The target was the ribosomal N-acetyltransferase YdaF from Pseudomonadota.

Target sequence: MGRSRALINEFVFLFFSGIQLLQYRRYEWKCDSLNQPSFNAAKRLGFQFEGIFRRALVYKGRNRDTAWFSMLQEEWQAMKPKFQRWLSADNFDAEGKQLRALNEC

Starting minibinder sequence: QEELTEEEKKLIASAVNELLELIKKRIKENGYDIKNKKDRRALYSFFVKAKEKILKEKIPERLYDHAELTFFTAFVMLEEGDF

Backbone model:
């Protein structure tokens, strides 16, 4: 109904607020601790898990735990060429099959 | 700049939303399935092209690093089924 759009807007908001440069080049990611896709994405991106803030917020009448991740600026700089390789046309064979997953780049 | 201003955050959020809408439209128009490994080549190529266009048109160069991290994150989350 509006779920897909609401999720996108909330995701962009949560993602944006969870990735910010703290004074000395740190990016933060936060998500609902039960959001397995977000955990998978954070790990694939190279974010490091730091912990769970229990009952950190109330959303739609329910307590929510917040999972926190971080990425240091130098870690992001090291990840950028891996993203470039992962997305490159060279990472696909003649039949269009992907040769390496992100974590193999 | 130690932190993004609210205006800068809104700019990046708007750009990410535009990028995600372009990707979803492309998937629908071509009948792609994001879970289908055979569609990845086309989707990744389109993502790269759309990302570069949006960066050039909407994002000041000083924010490219932040915007790119956000764009890659959104794309990975889309693949994981977060959208």
């Amino acid at each position: 109904m509006g779920r897909s759009r609401a999720l996108i807007n909330e995701f962009v908001f949560l993602f944006f607020s969870g990735i910010q440069l703290l004074q000395y080049r740190r990016y933060e990611w936060k998500c609902d601790s039960l959001n397995q896709p977000s955990f998978n994405a954070a790990k694939r991106l190279g974010f490091q898990f730091e912990g769970i803030f229990r009952r950190a917020l109330v959303y739609k009448g329910r307590n929510r735990d917040t999972a926190w991740f971080s990425m240091l600026q130098e870690e992001w700089q090291a990840m950028k060429p891996k993203f470039q390789r992962w997305l490159s046309a060279d990472n696909f064979d003649a039949e269009g099959k992907q040769l390496r997953a992100l974590n193999e780049c | 700049q130690e932190e993004l201003t609210e205006e800068e955050k809104k700019l990046i959020a708007s750009a990410v939303n535009e990028l995600l809408e372009l990707i979803k439209k492309r998937i629908k128009e071509n009948g792609y399935d994001i879970k289908n490994k055979k569609d990845r080549r086309a989707l990744y190529s389109f993502f790269v092209k759309a990302k570069e266009k949006i960066l050039k048109e909407k994002i000041p160069e000083r924010l490219y690093d932040h915007a790119e991290l956000t764009f890659f994150t959104a794309f990975v989350m889309l693949e994981e089924g977060d959208f």

All structures and binding outcomes described here were computed, not measured.

Trial 1 put leucine in place of the binder's Lys9 and methionine in place of its Asp65, and was disfavored by the calculation. Leu9 lay against target Phe16, as the lysine had. Asp65, in the third helix, had hydrogen-bonded to target Trp76 and Gln77 and formed a salt bridge with Lys80. Methionine kept only the packing against Trp76, so the lost polar contacts were the likelier cause. The starting design remained the incumbent.

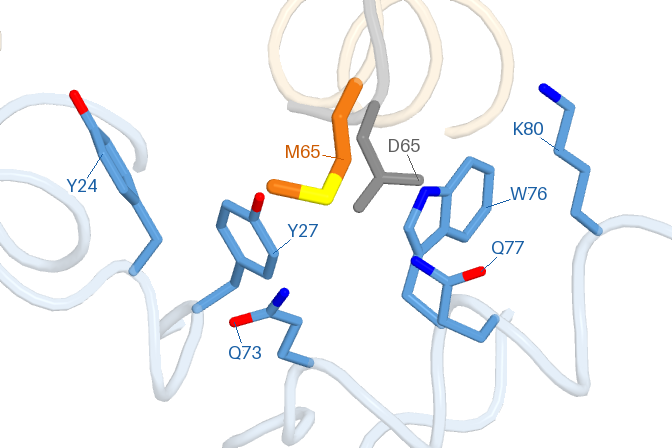
Methionine (orange) in place of binder Asp65 (gray), with target residues including Trp76, Gln77 and Lys80 in blue. Here and below, any dashes link polar atoms that lie close in one sampled model; a bond that most other predictions lack is treated as absent in the text.

Trial 2, with glutamine in place of Val48 in the second helix and isoleucine in place of Leu69 in the third, was computed to be strongly unfavorable. Gln48 still met target Leu87, while Ile69 kept target Tyr27 and Trp76 and added Phe47. Those contacts did not explain the decline, although binder Arg40 also came away from target Phe92 and Gln98.

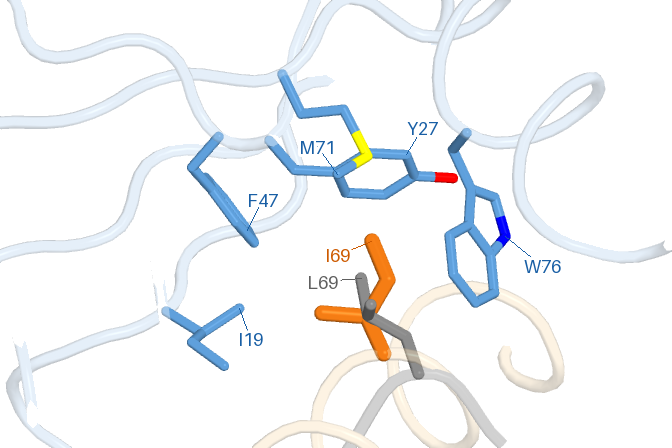
Isoleucine in place of binder Leu69, with target Tyr27, Phe47, Met71 and Trp76.

Trial 3 introduced glutamate in place of Lys9 and arginine in place of Glu79, and the modelled interface deteriorated sharply. Position 9, in the first helix, lost target Phe16. Glu79, in the third, had formed a salt bridge with target Arg44, whereas arginine only grazed target Leu87, Phe92 and Gln98. Reversing the charge opposite Arg44 was a plausible cost, though either substitution could have contributed.

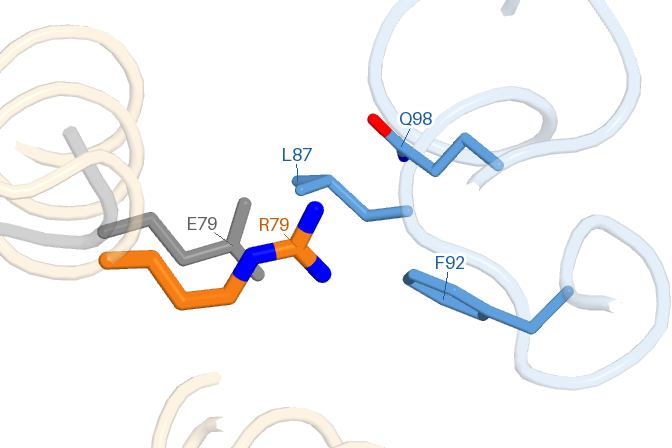
Arginine in place of binder Glu79, with target Leu87, Phe92 and Gln98 and the old binder overlaid on the new pose.

Trial 4 used lysine in place of Ala74 and tyrosine in place of Phe83, giving what was expected to be a much weaker binder. Lys74, in the third helix, gained a hydrogen bond to the backbone of target Ser17. The binder's terminal phenylalanine had rested against target Ile8 and Phe11, but tyrosine found no lasting partner, and the first helix lost target Val12 and Phe16. The lost nonpolar packing may have outweighed the new bond.

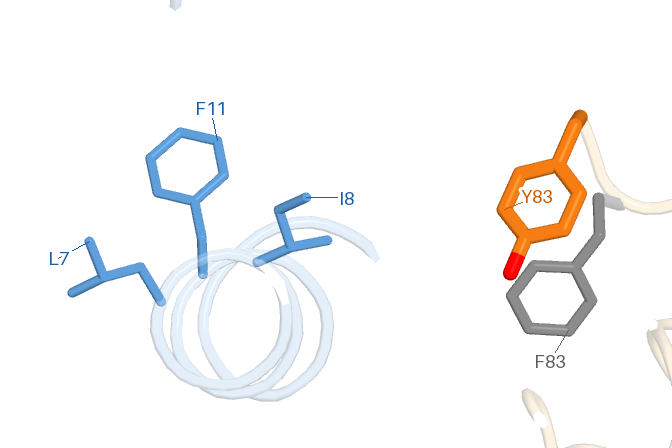
Tyrosine in place of binder Phe83, with target Leu7, Ile8 and Phe11.

In trial 5, leucine in place of Arg41 and isoleucine in place of Glu80 were strongly disfavored by the calculation. Arg41, in the second helix, had lain against target Phe92 and Gly96. Glu80, in the third, had hydrogen-bonded to target Asn40 and paired with Arg44, which an isoleucine side chain cannot do. The variant could not be placed reliably on the target, so its contacts were unknown.

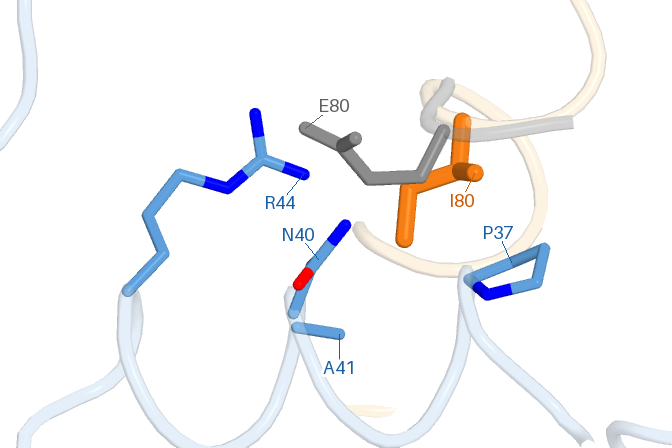
Isoleucine in place of binder Glu80, with target Pro37, Asn40, Ala41 and Arg44.

Trial 6 combined isoleucine in place of Glu2 with glutamate in place of Thr70, and was computed to be very unfavorable. Position 2, in the opening loop, only brushed the target either way. Position 70, in the third helix, exchanged target Phe15 for Ile19, and the first helix lost target Val12 and Phe16. A carboxylate among nonpolar neighbors may have shed water without gaining a compensating partner.

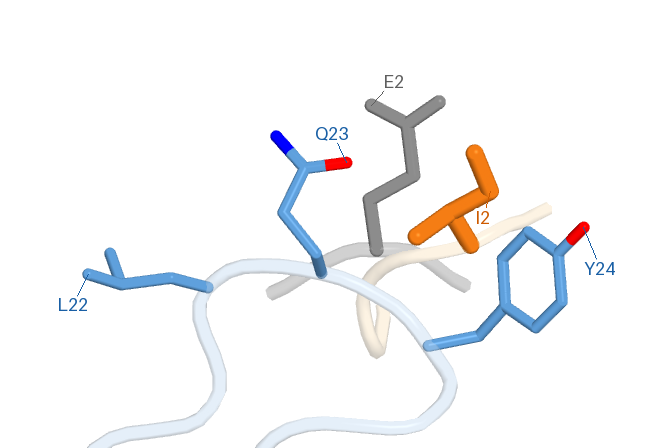
Isoleucine in place of binder Glu2, with target Leu22, Gln23 and Tyr24.

With threonine in place of Val76 and aspartate in place of Glu80, both in the third helix, the modelled interface deteriorated in trial 7. Thr76 kept target Arg44 and Trp86 and made a backbone hydrogen bond to Arg44, but lost Ala41 and Leu45. Asp80 retained the salt bridge to target Arg44 while giving up Pro37, Asn40 and Ala41. Added polarity at 76 or shorter reach at 80 could have loosened the fit.

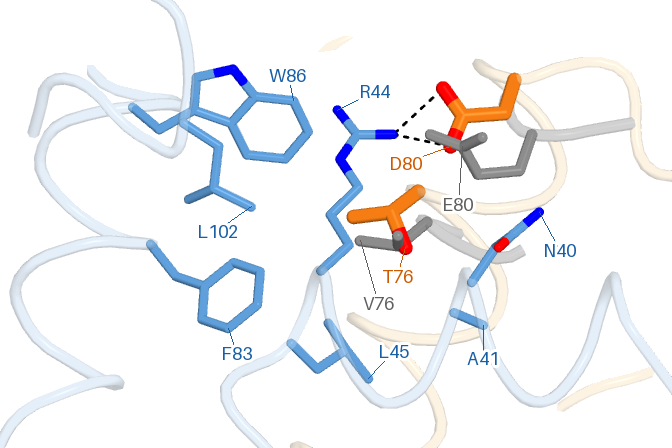
Threonine in place of binder Val76 and aspartate in place of Glu80, with target Asn40, Ala41, Arg44, Leu45 and Trp86.

Trial 8 put valine in place of Tyr44 and leucine in place of Asp82, and was favored by the calculation. Val44, in the second helix, kept target Leu87 and Phe92 but no longer reached Trp86. In the closing loop, Leu82 gave up the aspartate's hydrogen bonds to target Asn35 and Ser38 while still covering Pro37 and Ser38. A nonpolar side chain may have been cheaper to bury there, but neither substitution was tested alone. Binder Lys37 and Lys38 also gained contact with target Lys97 and Glu95, respectively. This variant became the incumbent.

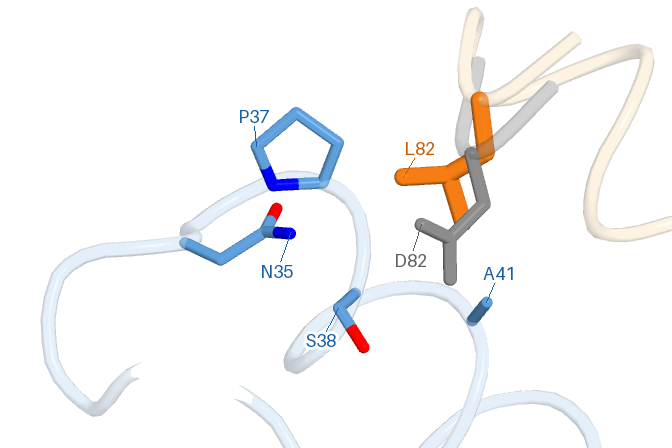
Leucine in place of binder Asp82, with target Asn35, Pro37, Ser38 and Ala41.

Trial 9, with tyrosine in place of Lys38 and leucine in place of Phe72, was expected to yield a weaker binder than the new incumbent. Tyr38, in the second helix, extended its contact from target Glu95 to Gly96 and Lys97. Leu72, in the third, kept target Phe83 but traded Leu87 for Trp76. The binder shifted, and its Phe75 left target Trp86 and Leu87, suggesting that a ring at 72 helped seat the helix.

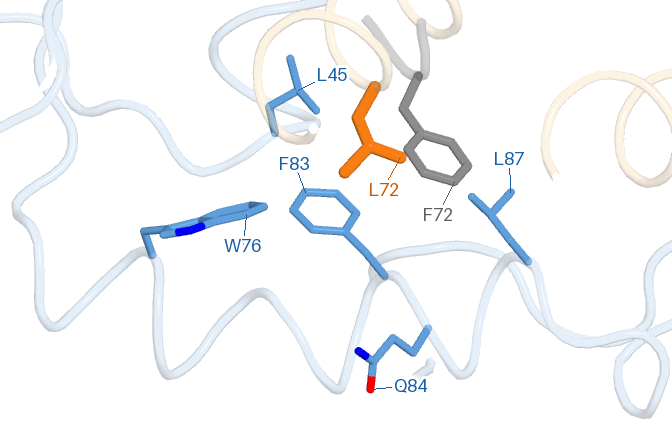
Leucine in place of binder Phe72, with target Trp76, Phe83 and Leu87.

In trial 10, tyrosine in place of Leu20 and isoleucine in place of Glu80 were computed to be highly unfavorable. Leu20, in the first helix, had touched target Ile8, and Glu80 had formed its salt bridge with target Arg44. No dependable arrangement of the complex emerged. Both variants carrying Ile80 behaved this way, which implicated that substitution without isolating it.

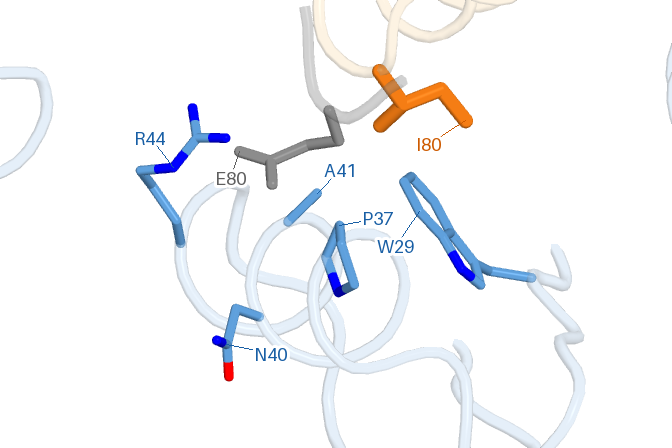
Isoleucine in place of binder Glu80, with target Trp29, Pro37, Asn40, Ala41 and Arg44.

Trial 11 introduced phenylalanine in place of Glu3 and leucine in place of Thr73, and the calculation disfavored it. In the opening loop, position 3 lost target Gln20 and only skimmed Leu21 and Leu22. Leu73, in the third helix, kept target Trp29 and Leu45 and exchanged Phe11 for Phe15 and Ala41. These seemingly suitable nonpolar contacts left the result unexplained, though leucine may have been too bulky.

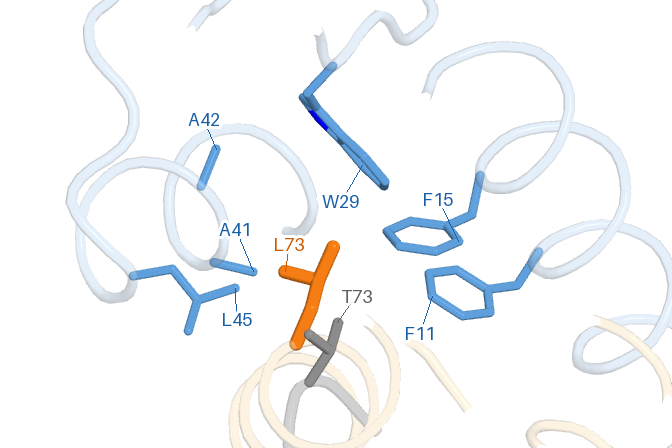
Leucine in place of binder Thr73, with target Phe15, Trp29, Ala41 and Leu45.

With glutamine in place of both Arg40 and Arg41 in the second helix, the modelled interface deteriorated greatly in trial 12. Arg40 had sat near the like charge of target Arg44 but had hydrogen-bonded to Gln98, whereas Gln40 made no persistent contact. Gln41 kept target Phe92 and lost Gly96. The reach of the arginines toward this target loop apparently mattered more than relief from repulsion.

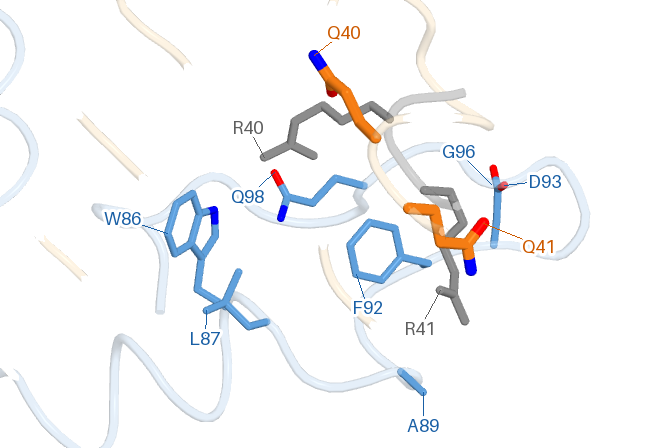
Glutamine in place of binder Arg40 and Arg41, with target Phe92, Gly96 and Gln98.

Trial 13 used lysine in place of Glu21 and alanine in place of Val48, and was expected to give a far weaker binder. Position 21, in the first helix, had no consistent partner before or after. Ala48 settled against target Leu87 and Phe92, where valine had only grazed Leu87. The binder moved, however, and its Lys37 and Lys38 lost target Lys97 and Glu95, so the closer approach may have reflected a poorer overall fit.

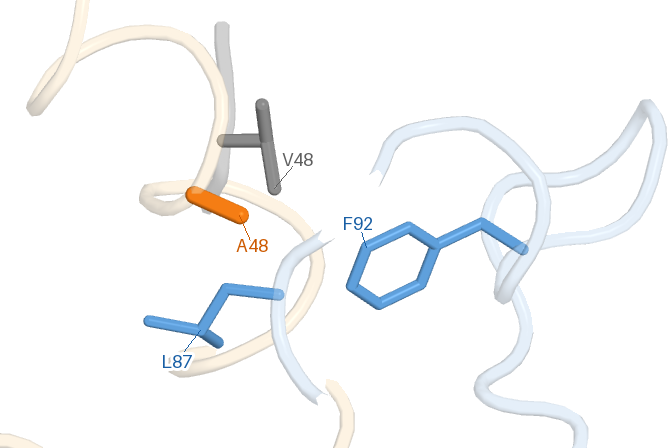
Alanine in place of binder Val48, with target Leu87 and Phe92.

Trial 14 combined tyrosine in place of Phe72 with alanine in place of Thr73, and the modelled interface improved. Tyr72 kept target Phe83 and Leu87 and added Trp76, while Ala73 retained Leu45 but lost Phe11 and Trp29. Binder Asp65 regained hydrogen bonds to target Trp76 and Gln77. A ring beside a small residue may have let the third helix settle better, consistent with the leucine trials at both positions, though the credit could not be divided. Both substitutions were carried into the incumbent.

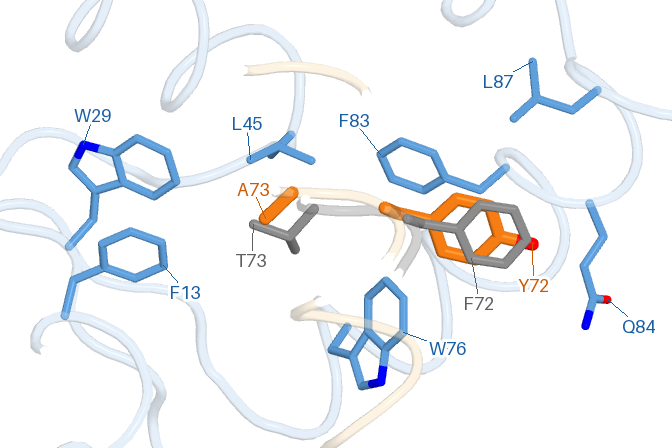
Tyrosine in place of binder Phe72 and alanine in place of Thr73, with target Leu45, Trp76, Phe83 and Leu87.

In trial 15, aspartate in place of His66 and methionine in place of Thr70, both in the third helix, were heavily disfavored by the calculation. His66 had leaned on target Tyr27, while Thr70 had scarcely reached target Phe11. Exchanging a ring for a short, charged side chain beside Tyr27 may have hurt, but the variant's placement was too uncertain to show the cause.

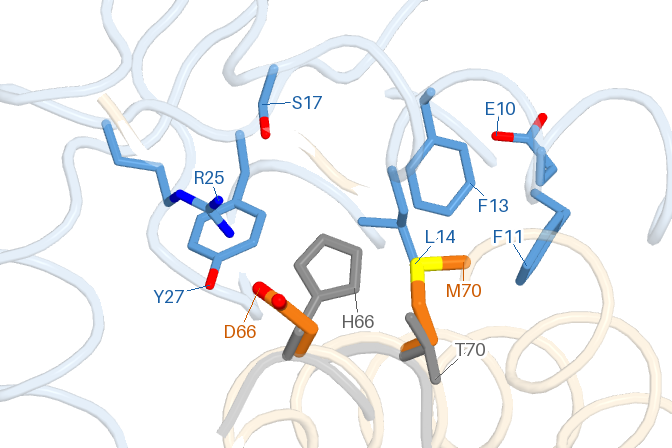
Aspartate in place of binder His66 and methionine in place of Thr70, overlaid on the earlier design's pose, with target Phe11, Arg25 and Tyr27.

Trial 16, with asparagine in place of Glu2 and tyrosine in place of Glu3, was computed to be roughly neutral. The glutamates had made little or no contact. Asn2 brushed target Leu21, Leu22 and Tyr24, and Tyr3 lay against target Ser17, Gly18 and Gln20. Extra contact from this possibly mobile loop seemed to add little, and the incumbent was retained.

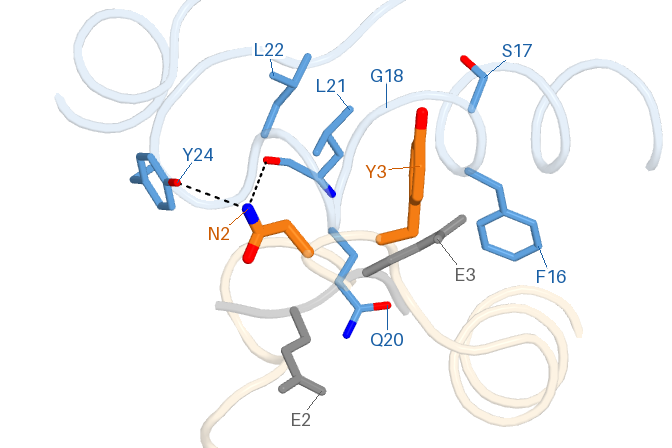
Asparagine in place of binder Glu2 and tyrosine in place of Glu3, with target Ser17, Gly18, Gln20 and Leu22.

Trial 17 put phenylalanine in place of Ala13 and tyrosine in place of Leu82, and the calculation neither favored nor disfavored it. Phe13, in the first helix, reached target Val12, which alanine had not. Tyr82 kept target Pro37 but lost Ser38. Gains and losses may have cancelled, and neither substitution was kept.

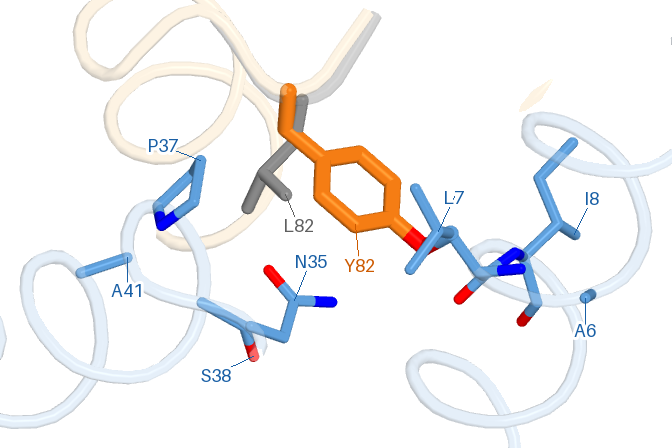
Tyrosine in place of binder Leu82, with target Asn35, Pro37 and Ser38.

The best design came from trial 14 and was expected to be a much stronger binder than the starting design. It carried valine in place of Tyr44, tyrosine in place of Phe72, alanine in place of Thr73 and leucine in place of Asp82.

Final sequence: QEELTEEEKKLIASAVNELLELIKKRIKENGYDIKNKKDRRALVSFFVKAKEKILKEKIPERLYDHAELTFYAAFVMLEEGLF

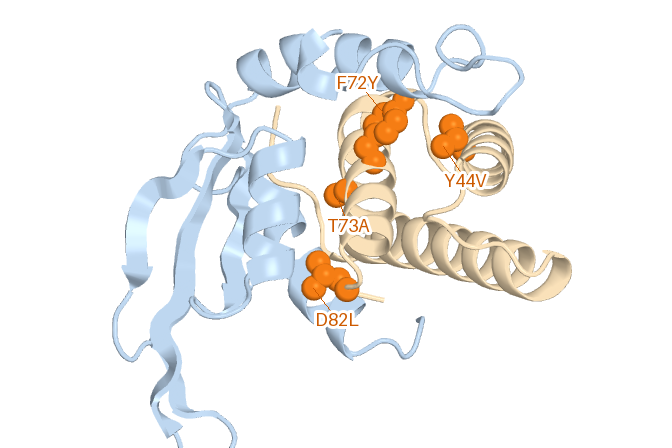
The final complex, with the target in pale blue, the binder in pale orange and the side chains that differ from the start as orange spheres.

The predictions favored a binder whose third helix laid a nonpolar face on the target, with acidic residues at either end. Because substitutions came in pairs, the preference at each position remained an inference. The central face had leucine at 69 against target Tyr27, Met71 and Trp76, an aromatic ring at 72 against target Trp76, Phe83 and Leu87, a small residue at 73 beside target Leu45, and valine at 76 against target Ala41, Leu45 and Trp86. At one end, binder Asp65 engaged target Trp76, Gln77 and Lys80, with binder His66 on target Tyr27. At the other, binder Glu79 and Glu80 paired with target Arg44.

Outside that helix, the predictions favored arginines at 40 and 41 facing the target loop from Phe92 to Gln98, valine at 44 against target Leu87 and Phe92, and leucine at 82 over target Pro37, where tyrosine also appeared tolerable. They disfavored variants that removed the acids at 65, 79 or 80, shortened Glu80, put leucine at 72 or 73, or replaced the binder's Arg41, Val48, Thr70 or Phe83.